Researcher: How can a small helical binder cover a patch of greasy side chains while also satisfying the backbone polar groups of a neighbouring loop? That is the problem at this site on a NUDIX hydrolase from Actinomycetota.

The target is: MDKDRWIVHGERPVYETEWVKVGLADISQPSGERFEHHTVWFPPVAMAIVFNDTADHVLMAWRHRFAPNIWSWEVPGGIIDGDESPEETVVREIEEETGYRPRSIEPLITFEPAVGMLRNPNHLFVVRGVEQVADPTEQNEGTFQWMPFRDVPDLIRAGQVGNSGALIGLLHVLALGGK

The starting 66-residue minibinder, our first template, is: SDEEIEELLEDLIARLEREEAIAQRILDRKMETGEISKEELNTIINGAEAKTVKEVLEEILEEFRS

The predicted pose of the binder on its target:
């Protein structure tokens, strides 16, 4: 018997759109106390650490995000569309944003950013090598560029990687080589 | 270098521990009064994320050292 397990008796919606779902879960904590707790769901996302063929550069873009009002280095990725697997999303997003098609793609890590209240799976992949299958996308939006991989620790140290998925992914490949 | 990566992970884990601790102090104080400002709520949410990210980085560091 798992004596430390929380029990969910039911959940009722409070607010729901295609972009966010807020609910109240009727729960019992392990101590036995029972109460309602807010839950939040955001669409799942998939992201990739994309290496060039010689694995000495990674794709990154310097982008502004309006909600936190920050500029930070980001990696390719996006919201997983309904039918897509996380891998399919990454391949599509990379091609749409950069014109590249991955030569290889492997899962890296999946995590939840705030496990106690938020359902928002983040799926991370490693891509090793790309083939250019469309025009470079400098003209589309905040452009992806090849960042020397050796510079990434300094970007992180400077606080310039603001997304937890990108941060975890970059550190995972730096420390463990993506395995 | 391996030493640089280990130090980076240790520094980030320590920073995330401080963020978690700050959020916990705000939460403890507000559980007494029942009032939370928007700024305090954001800090509490950021602390929950900091705890999660810290735990993932601790796993990465443990594996790196093994």
């Amino acid at each position: 018997m798992d004596k430390d397990r929380w029990i969910v008796h039911g959940e009722r919606p409070v607010y729901e759109t295609e972009w966010v779902k807020v609910g109240l879960a009727d729960i019992s904590q392990p101590s036995g106390e029972r109460f309602e707790h807010h839950t939040v769901w955001f669409p799942p996302v998939a992201m990739a650490i994309v290496f060039n063929d010689t694995a000495d550069h990674v794709l990154m873009a310097w982008r502004h995000r309006f909600a936190p009002n920050i500029w930070s280095w980001e990696v390719p990725g996006g919201i997983i569309d309904g039918d897509e697997s996380p891998e399919e999303t990454v391949v599509r997003e990379i091609e749409e944003e950069t014109g590249y098609r991955p030569r290889s793609i492997e899962p890296l890590i999946t995590f939840e950013p705030a496990v106690g209240m938020l359902r928002n799976p983040n799926h991370l992949f490693v891509v090793r090598g790309v083939e250019q299958v469309a025009d470079p996308t400098e003209q589309n939006e905040g452009t992806f560029q090849w960042m020397p991989f050796r510079d990434v620790p300094d970007l992180i140290r400077a606080g310039q990687v603001g997304n937890s998925g990108a941060l975890i992914g970059l550190l995972h490949v730096l420390a463990l080589g993506g395995k | 270098s391996d030493e640089e990566i280990e130090e980076l992970l240790e520094d980030l884990i320590a920073r995330l521990e401080r963020e978690e601790a700050i959020a916990q102090r705000i939460l403890d104080r507000k559980m007494e009064t029942g009032e939370i400002s928007k700024e305090e709520l954001n800090t509490i949410i950021n602390g929950a994320e900091a705890k999660t990210v810290k735990e993932v980085l601790e796993e990465i560091l443990e594996e790196f050292r093994s």

Modeller: Each variant is compared with the template, the best design so far. All structures and binding effects here are computed, not measured.

Researcher: Binder L12, in helix 1, rests on target I156 and L171, while E49, in helix 2, hydrogen-bonds to target S164. Before I order L12H with E49D, does the pair hurt binding?

Modeller: Yes, predicted binding suffers badly. H12 trades target L171 for L167, and D49 loses the S164 bond. Aspartate may be too short, but either change could be responsible.

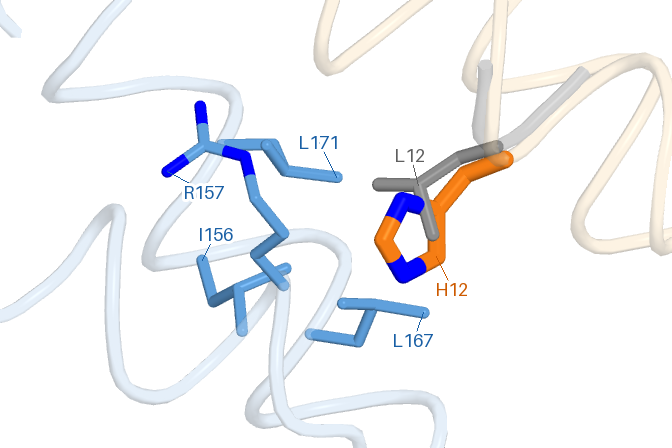
L12H, old side chain gray and new orange, with target I156, R157, L167 and L171 in blue. Here and below, any dashes link polar atoms that lie close in one sampled model; only those that persist from model to model count as bonds in the text.

Researcher: E59, in binder helix 2, has no lasting target contact. True or false: E59Q strengthens binding.

Modeller: False; predicted binding is essentially unchanged. Q59 finds no steady partner either, so this charge probably matters little.

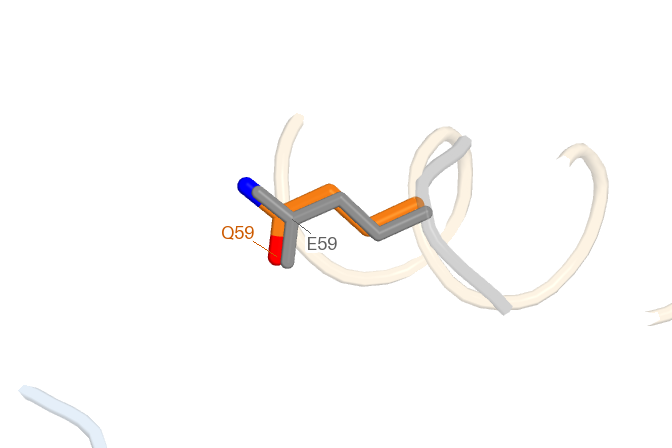
E59Q, with no target residue near enough to draw.

Researcher: Binder E49 bonds to target S164, and F64, near the end of helix 2, lies against target A175. Would you expect E49H with F64A to help engagement?

Modeller: No, it should hinder engagement. H49 bonds to the backbone of target P113 instead, while A64 only grazes target A175 and L176. Losing the serine bond, the ring's packing or both may explain it.

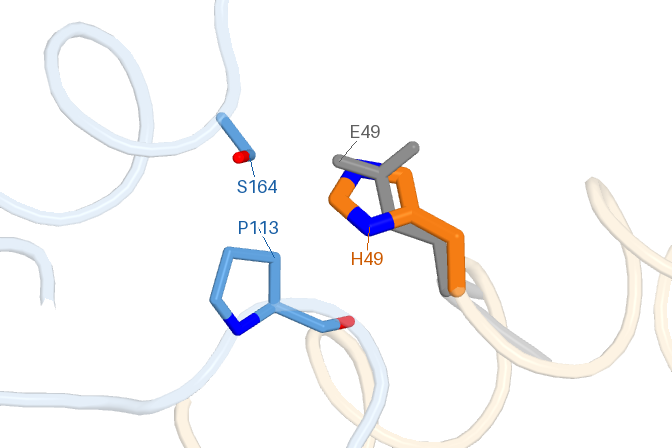
E49H beside target P113 and S164.

Researcher: L9, in binder helix 1, contacts target L171. Is it correct that L9W outperforms the template?

Modeller: Incorrect; it is predicted to underperform severely. No reliable bound arrangement emerges, so contacts cannot explain why. The indole may simply be too bulky.

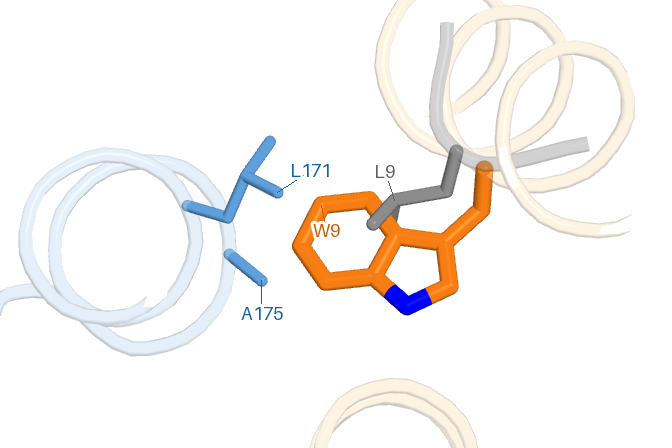
L9W beside target L171 and A175.

Researcher: T52, in binder helix 2, touches target P113 and bonds to its backbone. Before T52S goes on the order sheet, does it hurt?

Modeller: No, it actually helps predicted binding, and this variant becomes the template. S52 keeps both contacts and adds a hydrogen bond to the backbone of target V115. Dropping the methyl plausibly lets the hydroxyl settle into the loop.

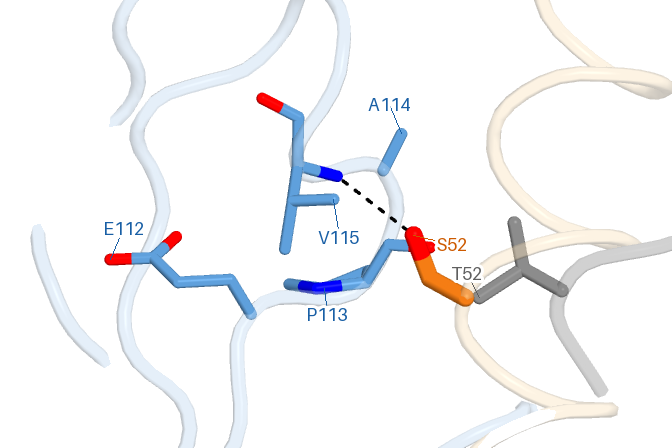
T52S beside target E112, P113, A114 and V115.

Researcher: In binder helix 1, E4 skims target R157, and L12 rests on target I156 and L171. True or false: E4A with L12Q strengthens binding.

Modeller: True, computed binding improves, and both changes join the template. A4 and Q12 keep the same partners, while binder L57 gains target I168. Flexible glutamine may suit the patch's edge, but the contacts offer no clear explanation, and neither change earns the credit alone.

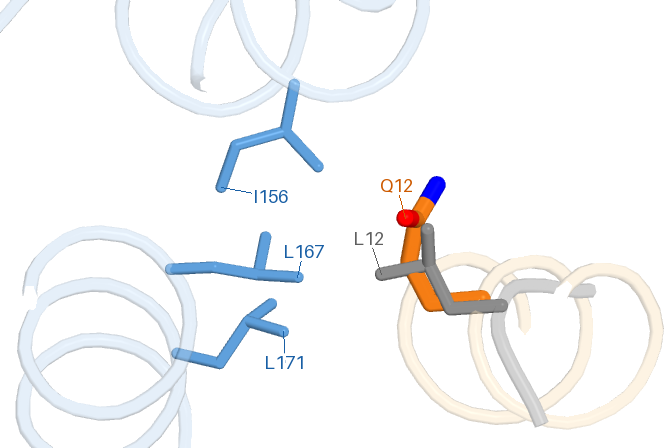
L12Q beside target I156, L167 and L171.

Researcher: Binder S52 bonds to the target backbone at P113 and V115, and F64 meets target A175. Would you expect S52D with F64I to help?

Modeller: No, it should greatly hinder engagement. D52 bonds to target A114 and V115, losing P113, while I64 adds target L176. Charged aspartate cannot donate a hydrogen bond as serine does and is costly to bury, though losing the aromatic ring may also count.

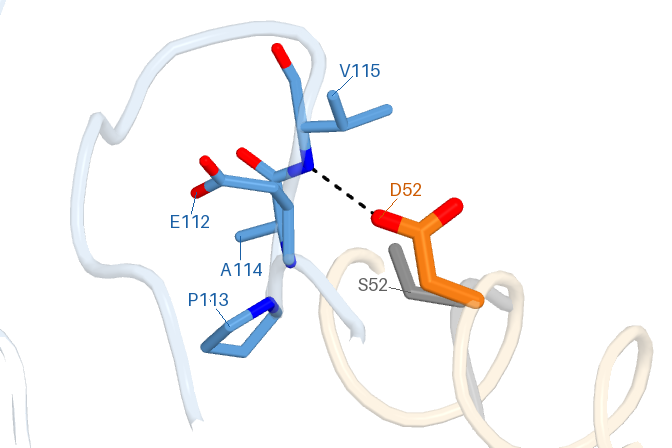
S52D beside target E112, P113, A114 and V115.

Researcher: I5, in binder helix 1, nestles against target L174 and A175. Is it correct that I5R outperforms the template?

Modeller: Incorrect; modelled binding is far weaker. R5 keeps target L174 but loses A175. A long, charged side chain probably suits this nonpolar spot poorly.

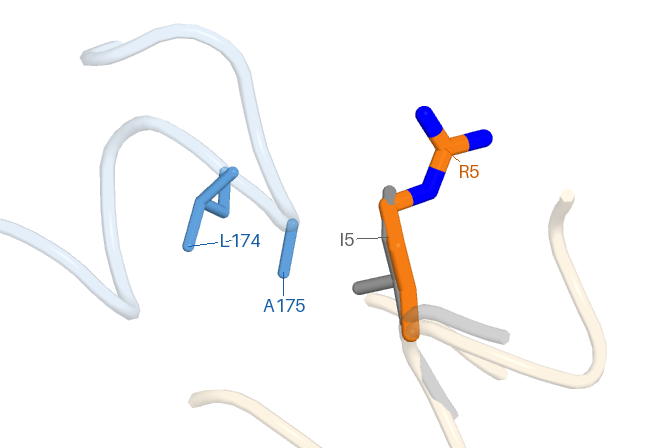
I5R beside target L174 and A175.

Researcher: I60, in binder helix 2, leans on target H172 and L176. Before I order I60V, does it hurt binding?

Modeller: Yes, predicted binding suffers. V60 reaches both partners, but with one carbon fewer it likely fills the space less snugly.

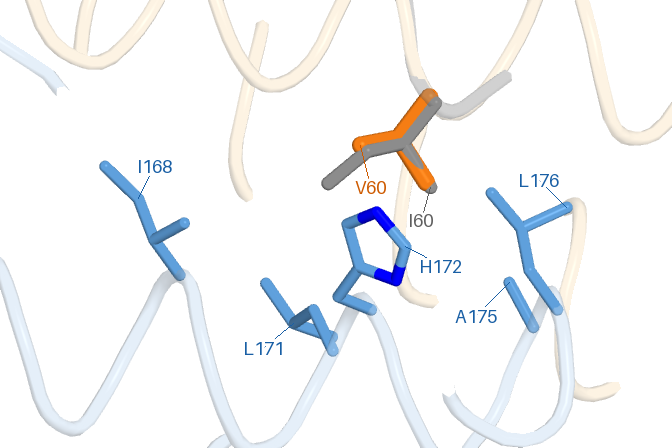
I60V among target I168, L171, H172, A175 and L176.

Researcher: Binder Q12 contacts target I156 and L171, and F64 covers target A175. True or false: Q12H with F64L strengthens binding.

Modeller: False; computed binding gets much weaker. H12 leaves both partners for target L167, while L64 retains its contact. The rigid imidazole may fit badly, although both histidine variants at this position carry a second change.

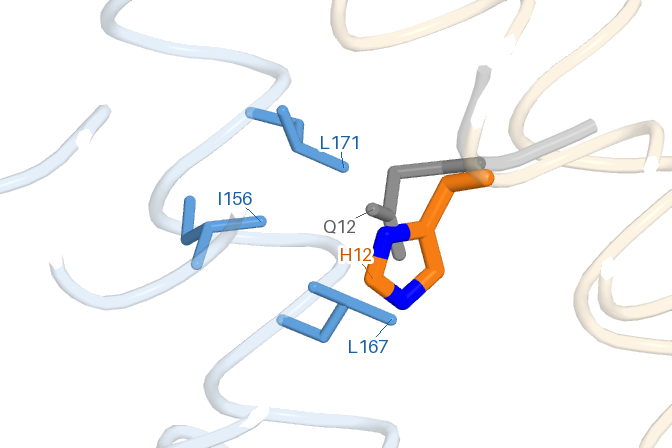
Q12H beside target I156, L167 and L171.

Researcher: In the template, E49 lies against target P113 and bonds to S164. Would you expect E49G to help engagement?

Modeller: No, it should hinder it severely. G49 loses the bond and scarcely reaches target P113. That suggests glutamate's reach matters, and glycine may also loosen the helix.

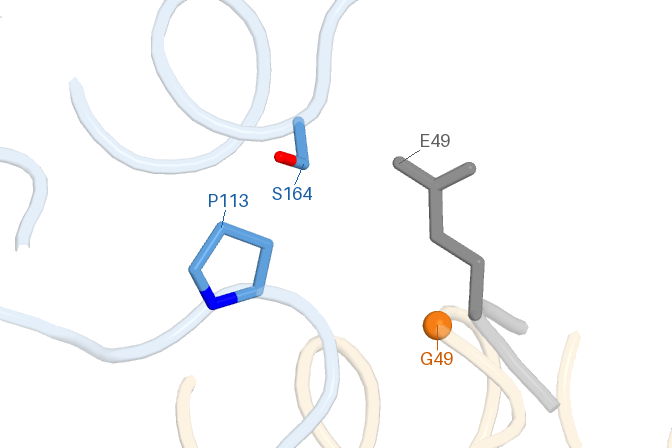
E49G beside target P113 and S164.

Researcher: A48, in binder helix 2, just brushes target P113, A114 and M117. Is it correct that A48L outperforms the template?

Modeller: Incorrect; predicted performance is on par. L48 only grazes target P113, apparently finding no pocket. Elsewhere, binder N46 bonds to target H37, and binder E39 meets target F35 but nears the like-charged target E33, so gains and costs may cancel.

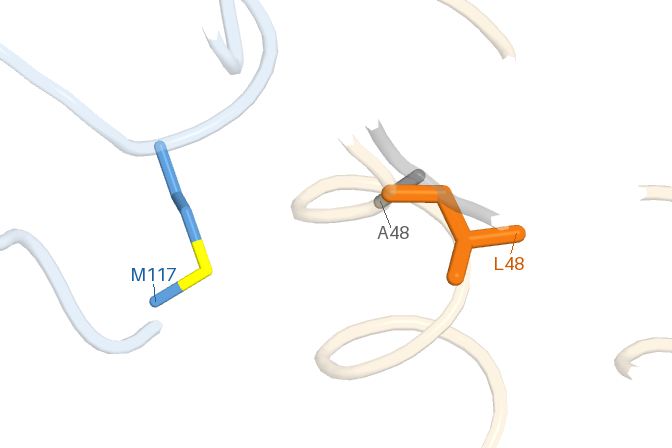
A48L beside target M117.

Researcher: E63, late in binder helix 2, touches target L176. Before I order E63Y, does it hurt?

Modeller: No, it is predicted to be essentially neutral. Y63 touches the same leucine, so the ring seems to add little.

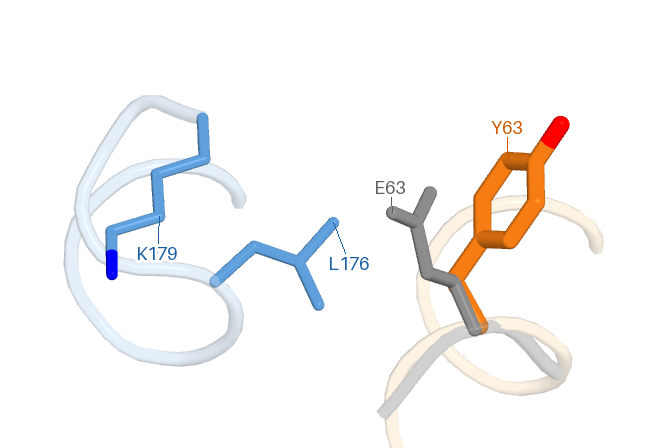
E63Y beside target L176 and K179.

Researcher: L57, in binder helix 2, sits against target I168 and L171. True or false: L57F strengthens binding.

Modeller: False; modelled binding gets far weaker. F57 adds target L167 and binder I45 gains target M117, but binder Q12 loses target I156. The larger ring may push helix 1 out of position.

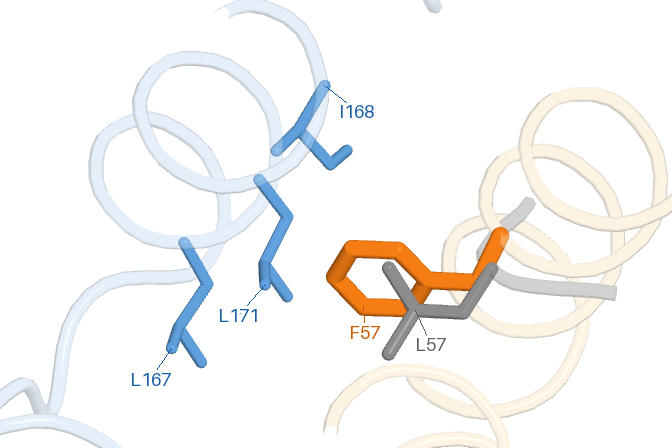
L57F beside target L167, I168 and L171.

Researcher: The template still has E63 against target L176. Would you expect E63L to help engagement?

Modeller: No, predicted engagement seems unaffected. L63 keeps that contact. Glutamate, tyrosine and leucine presumably all offer enough nonpolar surface here.

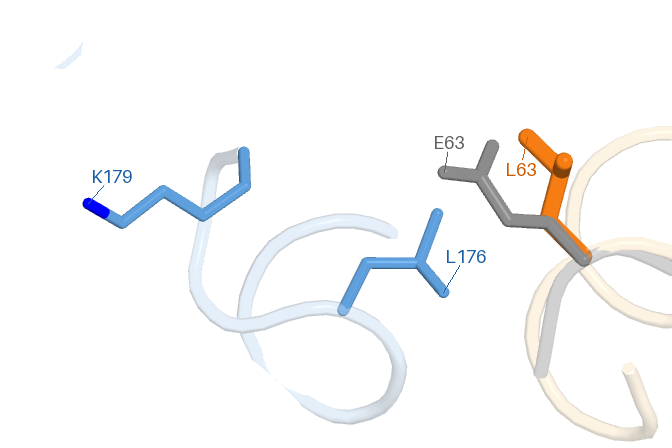
E63L beside target L176 and K179.

Researcher: Which design comes out best?

Modeller: The one carrying E4A, L12Q and T52S. It is predicted to bind better than the start, with a confidently modelled interface.

Its sequence is: SDEAIEELLEDQIARLEREEAIAQRILDRKMETGEISKEELNTIINGAEAKSVKEVLEEILEEFRS

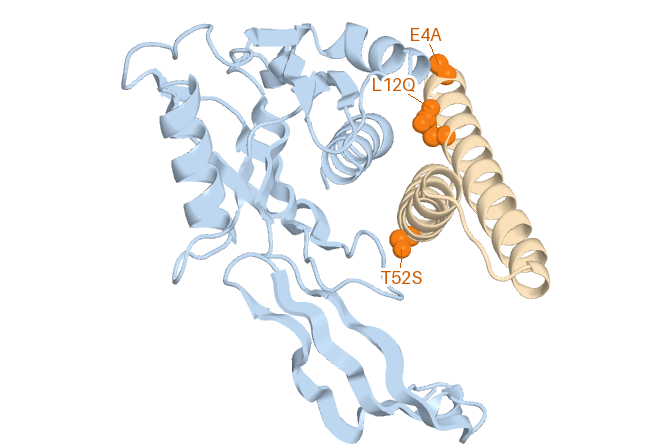
The final complex, target pale blue and binder pale orange, with the side chains changed by E4A, L12Q and T52S as orange spheres.

Researcher: So what does this target want from a binder?

Modeller: Against the target's helices, the predictions favor closely fitted aliphatic side chains: binder I5 on target L174 and A175, L9 and L57 around target L171, and I60 on target H172 and L176. Binder L8, V53 and V56 extend that surface, though no variant probes them. Glutamine is favored at binder position 12, at least alongside A4. Keeping binder F64 is the cautious choice, since its replacements all fare worse, but always with another change.

Toward the target's loop, they favor precise polar contacts: a small hydroxyl at binder position 52 for the backbone of target P113 and V115, and glutamate at 49 to reach nearby target S164. Binder positions 48, 59 and 63 tolerate the changes tried without benefit.

In the binder, the predictions argue against aromatic bulk at 9 or 57, arginine at 5, a smaller side chain at 60 and glycine at 49. Less certainly, because the evidence comes from paired changes, they disfavor histidine at 12, aspartate at 52, and either of those at 49.